# Tuning a nanobody against a YCII-related protein

The target is a YCII-related domain-containing protein from Sphingomonadales: MPSFILSLRYIAPIEAVDALLAEHVDWLKAGHEAGHLIGWGRKVPREGGIVFARGESREAVAALAGNDPFVKGGVAEVDVIEWAPTFLSTGIEGLAE

The starting binder is a 124-residue nanobody: EVQLLESGGGEVQPGGSLRLSCAASGFTFNSGLMSWYRQAPGKQREWVSIITYGDITVYAESVKGRFTISRDNAKNTLYLQMSSLRAEDTAVYYCARRESIITKTGRIQIKEYWGQGTLVTVKP

Backbone model:
Amino acid sequence: MPSFILSLRYIAPIEAVDALLAEHVDWLKAGHEAGHLIGWGRKVPREGGIVFARGESREAVAALAGNDPFVKGGVAEVDVIEWAPTFLSTGIEGLAE
Amino acid sequence: EVQLLESGGGEVQPGGSLRLSCAASGFTFNSGLMSWYRQAPGKQREWVSIITYGDITVYAESVKGRFTISRDNAKNTLYLQMSSLRAEDTAVYYCARRESIITKTGRIQIKEYWGQGTLVTVKP
């Protein structure tokens, strides 16, 4: 299954991002339960987030990302980056499965 | 095409109230993000209030407790109820909308639309 990185960039005041954070976390958890979102974290500094994803195509992953409350709420943009892992250290093979 | 038309501005005494309206067309109103911004003379345009789907609202600290954003999806109209107005609230108020688009390169970007603005003047 193709692998993706979702690079989120906040484009609204942090207060608006925080107002949607609980719903965003729910979306992350639902995507994880469905096997499409594998890991995530905040950028440092806090200007966005990174999400590791898997999906059948860029279009499918973009559709999933479009349902992110941060995207639906207009507080983040997303770059959908397909990558083909060449090497993964022991313990992180799941990024490519 | 998206159109946003503000109204309801005018002159008001300190402590008074005004209700701004933004008539919207050209999109599915109850989706995406709607917001109010303001720009005072000589200052940068600043965020005032946001309403997003599910009626989640957020306010800038300077207006919290005094301003209320709301929308009427049947009328495609966004509102800003302003109360306890102060001289510092004098500005042109703008209605704005954000919606997501997928670019030709597969990115999800936000496209932003603005109204023409309506002037609110709070007199001493």

Residues are numbered sequentially along each chain, not by an antibody scheme. The nanobody's CDR2 lies against the target helix carrying E15, A16, L20 and E23, while CDR1 meets the turn at target G73 and G74. CDR3 follows the target strand from A76 to D79, making backbone hydrogen bonds and a salt bridge.

Every structure here is a prediction, and every change in binding is computed from those structures rather than measured. Each step mutates the parent sequence, meaning the best design so far, and only an improvement is carried forward.

## CDR3 and CDR2 against the helices

The first step, I102F in CDR3, leaves computed binding about the same. Isoleucine only grazes target A62, whereas phenylalanine rests against it, and binder S100 and G106 gain hydrogen bonds to the target backbone. The added contacts bring no clear benefit, so the parent sequence stays.

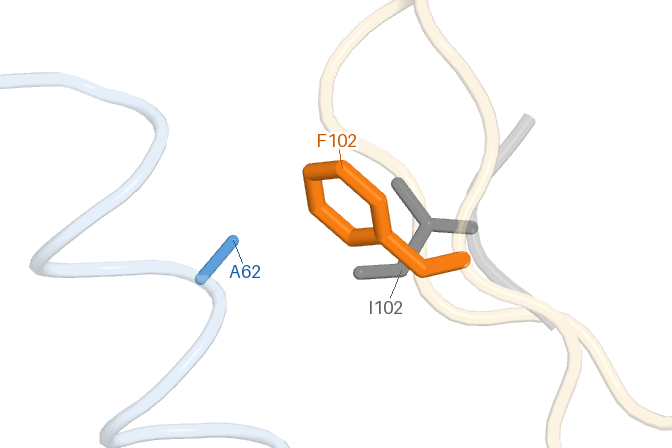
I102F beside target A62, with the old side chain in gray, the new one in orange and the target in blue. Here and below, any dashes link polar atoms that lie close in one sampled model; a bond that most other predictions lack is treated as absent in the text.

G106K with I108F is predicted to weaken binding. Binder G106 sits at the interface's edge, but I108 nestles among target A65, V71 and V78 and pairs its backbone with V78. An aromatic ring may fit that hydrophobic patch poorly, though the variant has no reliable predicted placement and the lysine could be responsible.

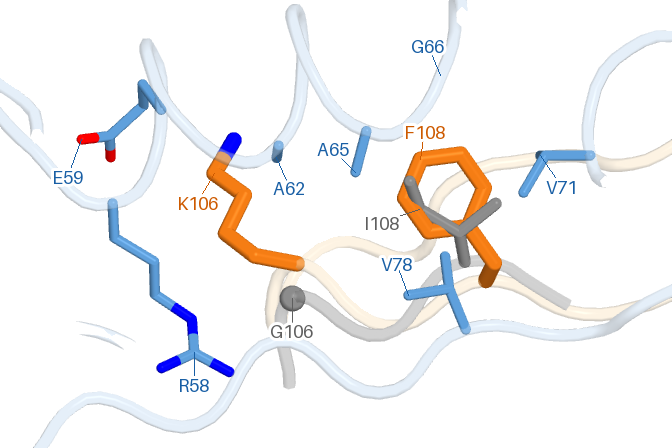
G106K and I108F near target R58, A62, A65, V71 and V78.

With I50R and V58W in CDR2, computed binding goes down sharply. In the parent sequence, I50 brushes target A16 and V58 lies against target E15 and A16. Both replacements are much larger and might crowd the helix, but how this variant docks is uncertain.

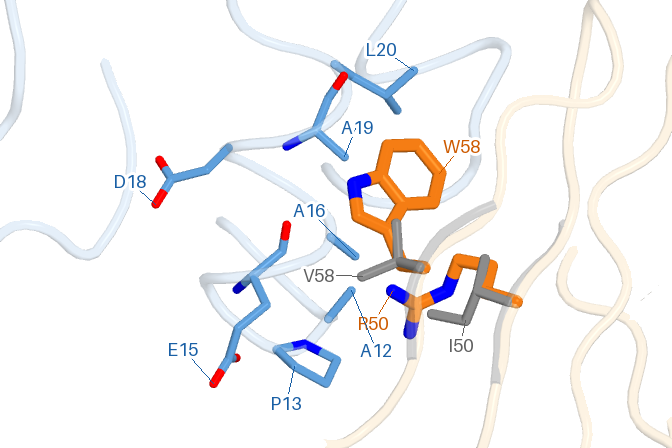
I50R and V58W laid onto the parent's pose, near target P13, E15, A16 and L20.

V58L alone is predicted to weaken binding. Leucine keeps the hydrophobic character of the valine facing target E15 and A16, yet the complex is no longer modelled with confidence. Valine's short, branched shape seems to matter here.

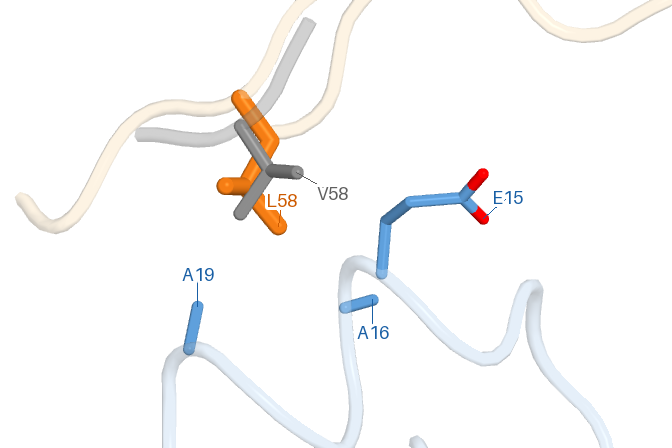
V58L beside target E15, A16 and A19.

Pairing S100T with I108L brings computed binding down. T100 meets target V71 more fully than serine does, while L108 keeps target A65 and V78, trades V71 for G66 and loses the backbone bond to V78. Binder I110 also leaves target G74. Looser strand pairing is a plausible cause, though neither mutation is tested alone.

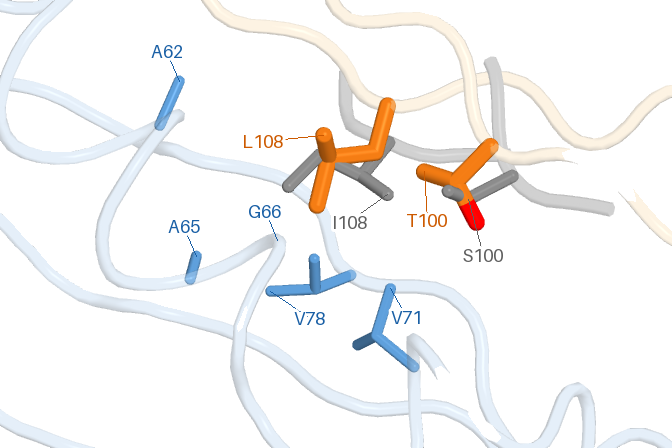
S100T and I108L with target A65, G66, V71 and V78.

## The target's loops and the rim of the site

R98F in CDR3 is predicted to weaken binding greatly. Arginine donates a hydrogen bond to the backbone of target I11, which a phenylalanine side chain cannot do. No dependable pose emerges, but a rigid ring may also be awkward beside this loop.

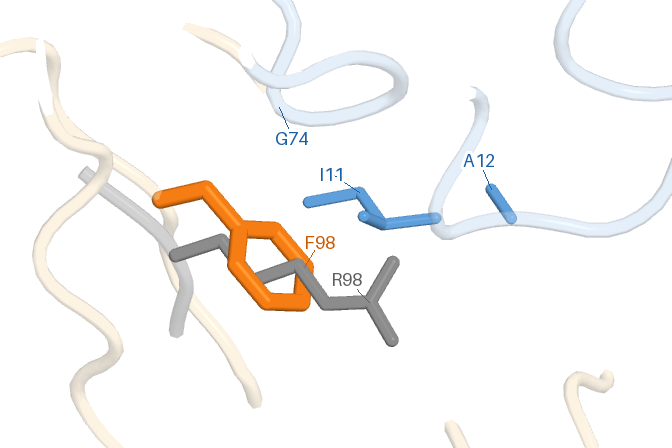
R98F near target I11, A12 and G74.

Computed binding falls steeply with L33R in CDR1. Leucine covers target G73 and G74, which have no side chains to balance a charge. Burying an arginine there is probably costly, although the variant's contacts are unresolved.

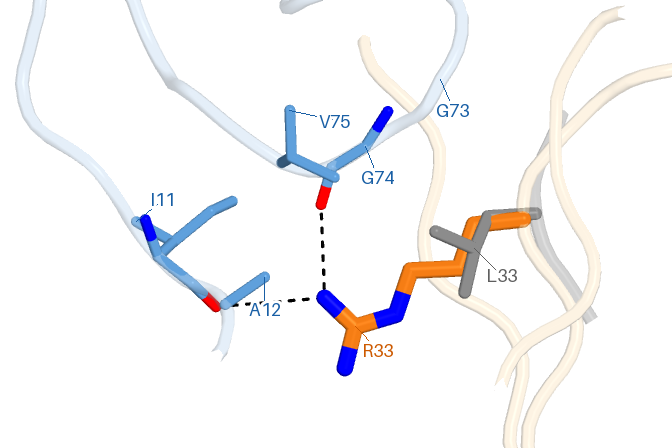
L33R beside target I11, G73, G74 and V75.

The next step combines V58Y and G106W, and computed binding goes far down. Aromatic rings replace the valine against target E15 and A16 and the glycine skimming target R58 and V80, leaving the pose uncertain. Either could be at fault, though every larger residue tried at binder position 58 has accompanied a predicted loss.

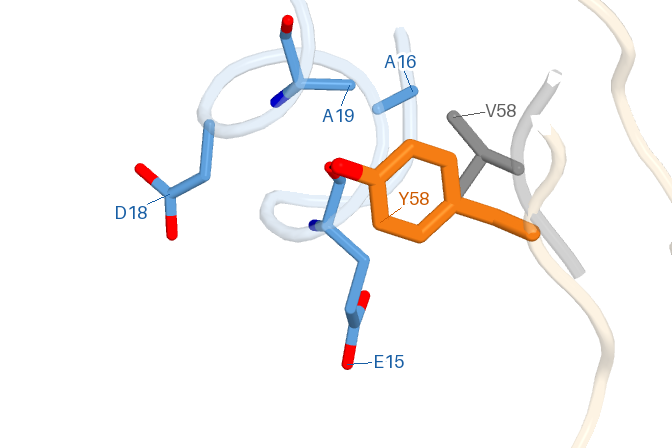
V58Y next to target E15, A16, D18 and A19.

T105W leaves predicted binding essentially unchanged and is not kept. Threonine and tryptophan both make only glancing contact with target R58, suggesting that this part of CDR3 has room for bulk but little to grip.

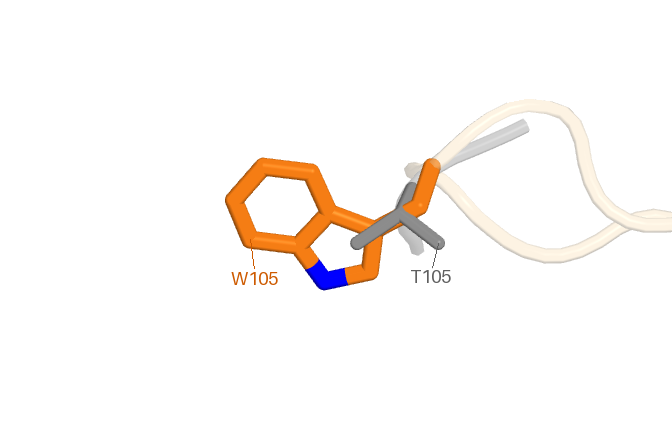
T105W, with no target residue close enough to draw.

R98T is predicted to strengthen binding, and it joins the parent sequence. Threonine gives up the hydrogen bond to target I11 and settles against target G74. Binder L33 exchanges its packing against target G73 for a backbone hydrogen bond and reaches target V75, while binder I50 meets target P13. Binder R107 loses its contact and salt bridge with target D79. A compact residue at 98 may let the neighboring loops seat better than either arginine or phenylalanine allows.

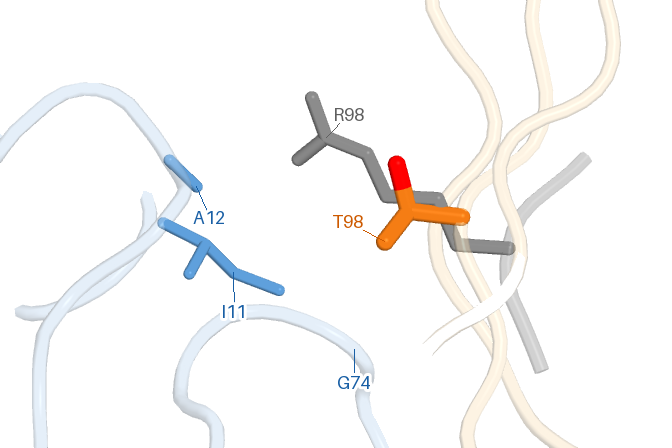
R98T near target I11, A12 and G74.

## Around target K72 and along the strand

N30W in CDR1 sends computed binding sharply down. Asparagine makes only slight contact with target K72, and the tryptophan variant cannot be placed reliably, so the contacts do not explain a loss this large.

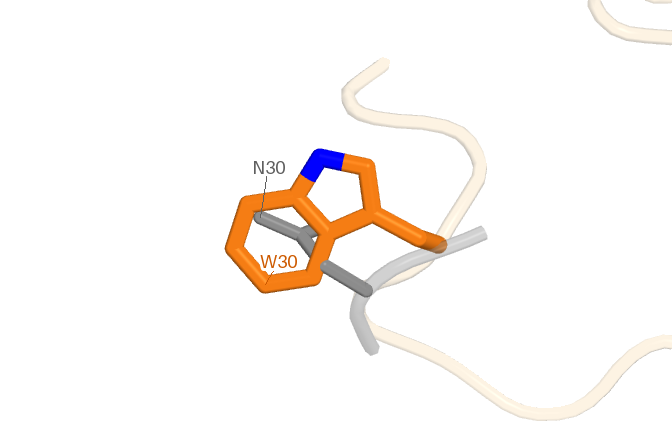
N30W, with no target residue near enough to show.

Together, Y53E and G106E are predicted to weaken binding severely. Binder Y53 spreads across target L20, K72 and G73, while G106 lies at the fringe of target R58, E59 and A62. Losing the ring, or bringing negative charge near target E23 and E59, could account for this, but there is no trustworthy structure to check.

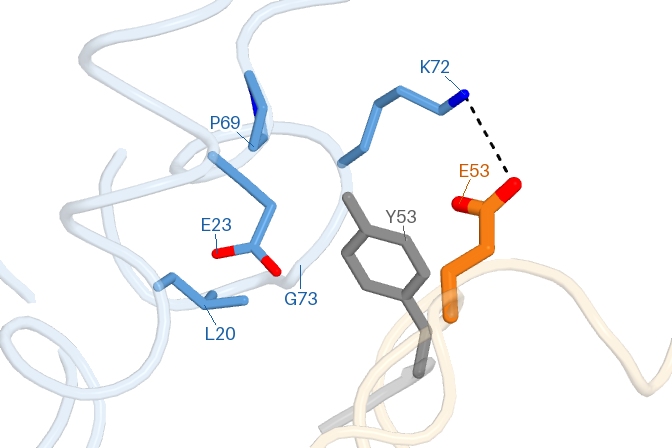
Y53E among target L20, E23, P69, K72 and G73.

Computed binding goes up with I102F and I110G, and both enter the parent sequence. F102 extends isoleucine's contact with target G66 to A62 and A63, small residues that leave room for a flat ring. G110 gives up packing against target I11 and E77 but forms a backbone hydrogen bond to E77.

Nearby, binder I108 regains target V71 and its backbone bond with V78, and binder S100 bonds to the backbone of target A76. In exchange, binder L33 loses its bond to target G73, Y53 leaves target L20, and T98 leaves target G74. I102F alone makes little difference in the starting design, but the parent sequence has since changed, so neither mutation can take sole credit.

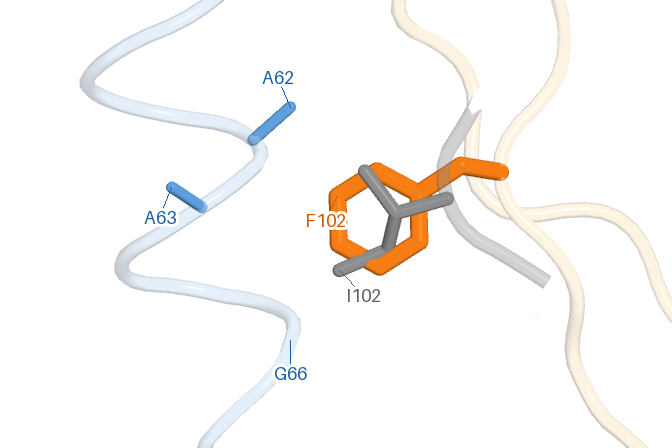
I102F against target A62, A63 and G66.

G32L in CDR1 produces a large drop in computed binding. Glycine makes a backbone hydrogen bond with target K72, a close approach that may depend on its small size or flexibility. With leucine there, the binding geometry is unclear.

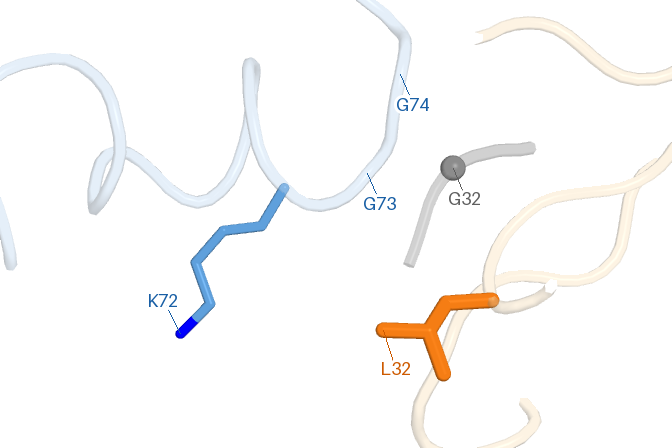
G32L laid onto the parent's pose, beside target K72, G73 and G74.

Combining T98D with G106Y is predicted to weaken binding greatly. Binder T98 now rests against target I11, and G106 lightly touches target R58, A62 and V80. A charge beside hydrophobic I11 or a ring in place of glycine could each hurt, and the variant yields no firm pose to tell them apart.

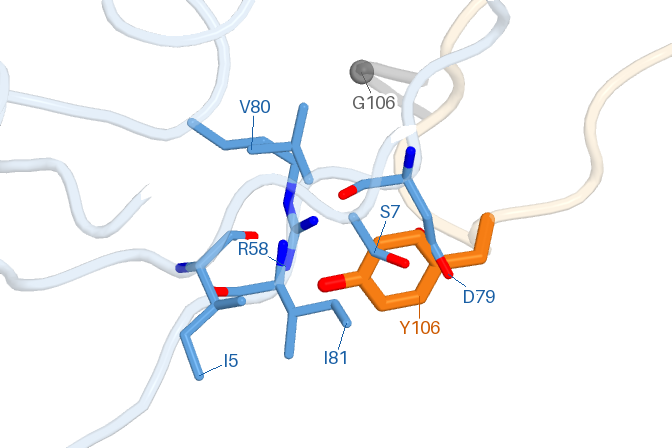
G106Y laid onto the parent's pose, near target R58, D79, V80 and I81.

With E99R and S100P, computed binding holds roughly level, so the parent sequence stays. Position 99 goes from faint contact with target I11 and G74 to no stable partner. Proline meets target K72, giving up serine's contact with V71 and hydrogen bond to A76. Binder T98 leaves target I11, but V58 gains target A16 and Q109 gains target E77, so the changes may cancel.

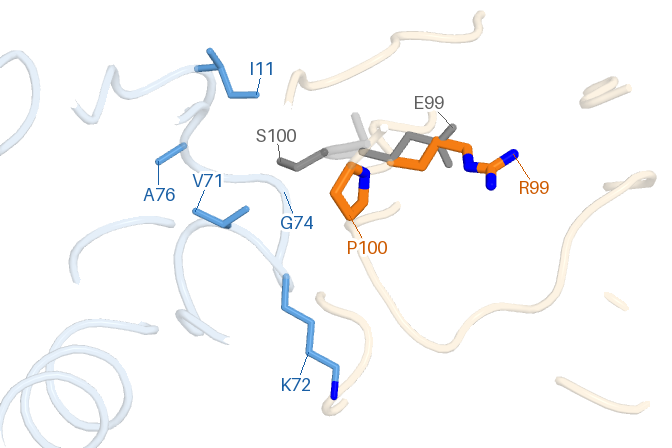
E99R and S100P near target I11, V71, K72, G74 and A76.

## CDR2 beside target A16

I50P is predicted to strengthen binding greatly and is carried forward. Isoleucine touches target P13 and A16, whereas proline keeps only A16. The gains appear elsewhere: binder L33 reaches target A16 and recovers its backbone bond with G73, and binder Y53 returns to target L20. The compact proline may let CDR1 and CDR2 close more snugly onto the target.

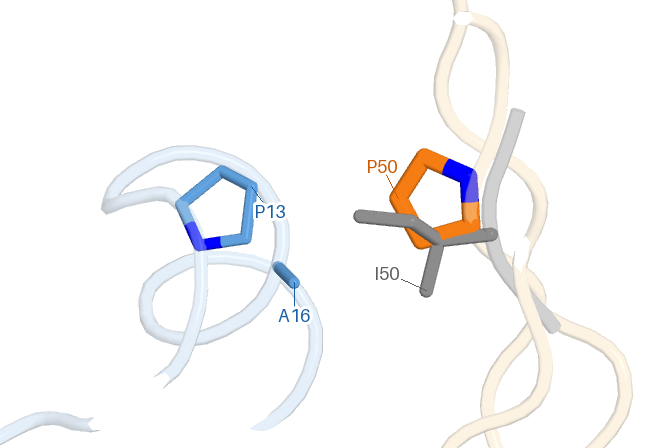
I50P beside target P13 and A16.

## The interface as a whole

The best design overall carries I50P, R98T, I102F and I110G: EVQLLESGGGEVQPGGSLRLSCAASGFTFNSGLMSWYRQAPGKQREWVSPITYGDITVYAESVKGRFTISRDNAKNTLYLQMSSLRAEDTAVYYCARTESIFTKTGRIQGKEYWGQGTLVTVKP

Its predicted binding is far stronger than the starting nanobody's, and its interface is modelled with confidence.

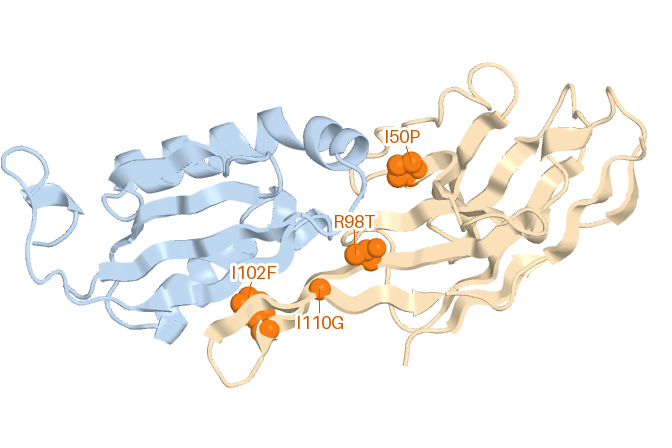
The final complex, with the target in pale blue, the binder in pale orange and the side chains that differ from the start as orange spheres.

The predictions favor a binder that brings its backbone close to this target. Binder G32 and L33 hydrogen-bond to target K72 and G73, while binder S100, G110 and I108 hold the target strand at A76, E77 and V78. Beside them, binder R107 again forms a salt bridge with target D79.

Around those bonds, the favored side chains are aliphatic at binder L33 and I108, and compact and uncharged at P50, V58 and T98. Rings fit at Y53, which covers target L20, K72 and G73 and hydrogen-bonds to E23, and at F102, over target A62, A63 and G66.

The predictions argue against added bulk at binder positions 30, 32 and 58, arginine at 33 and phenylalanine at 98. Glycine is the cautious choice at 106, where every replacement accompanies a predicted loss, though always alongside another mutation.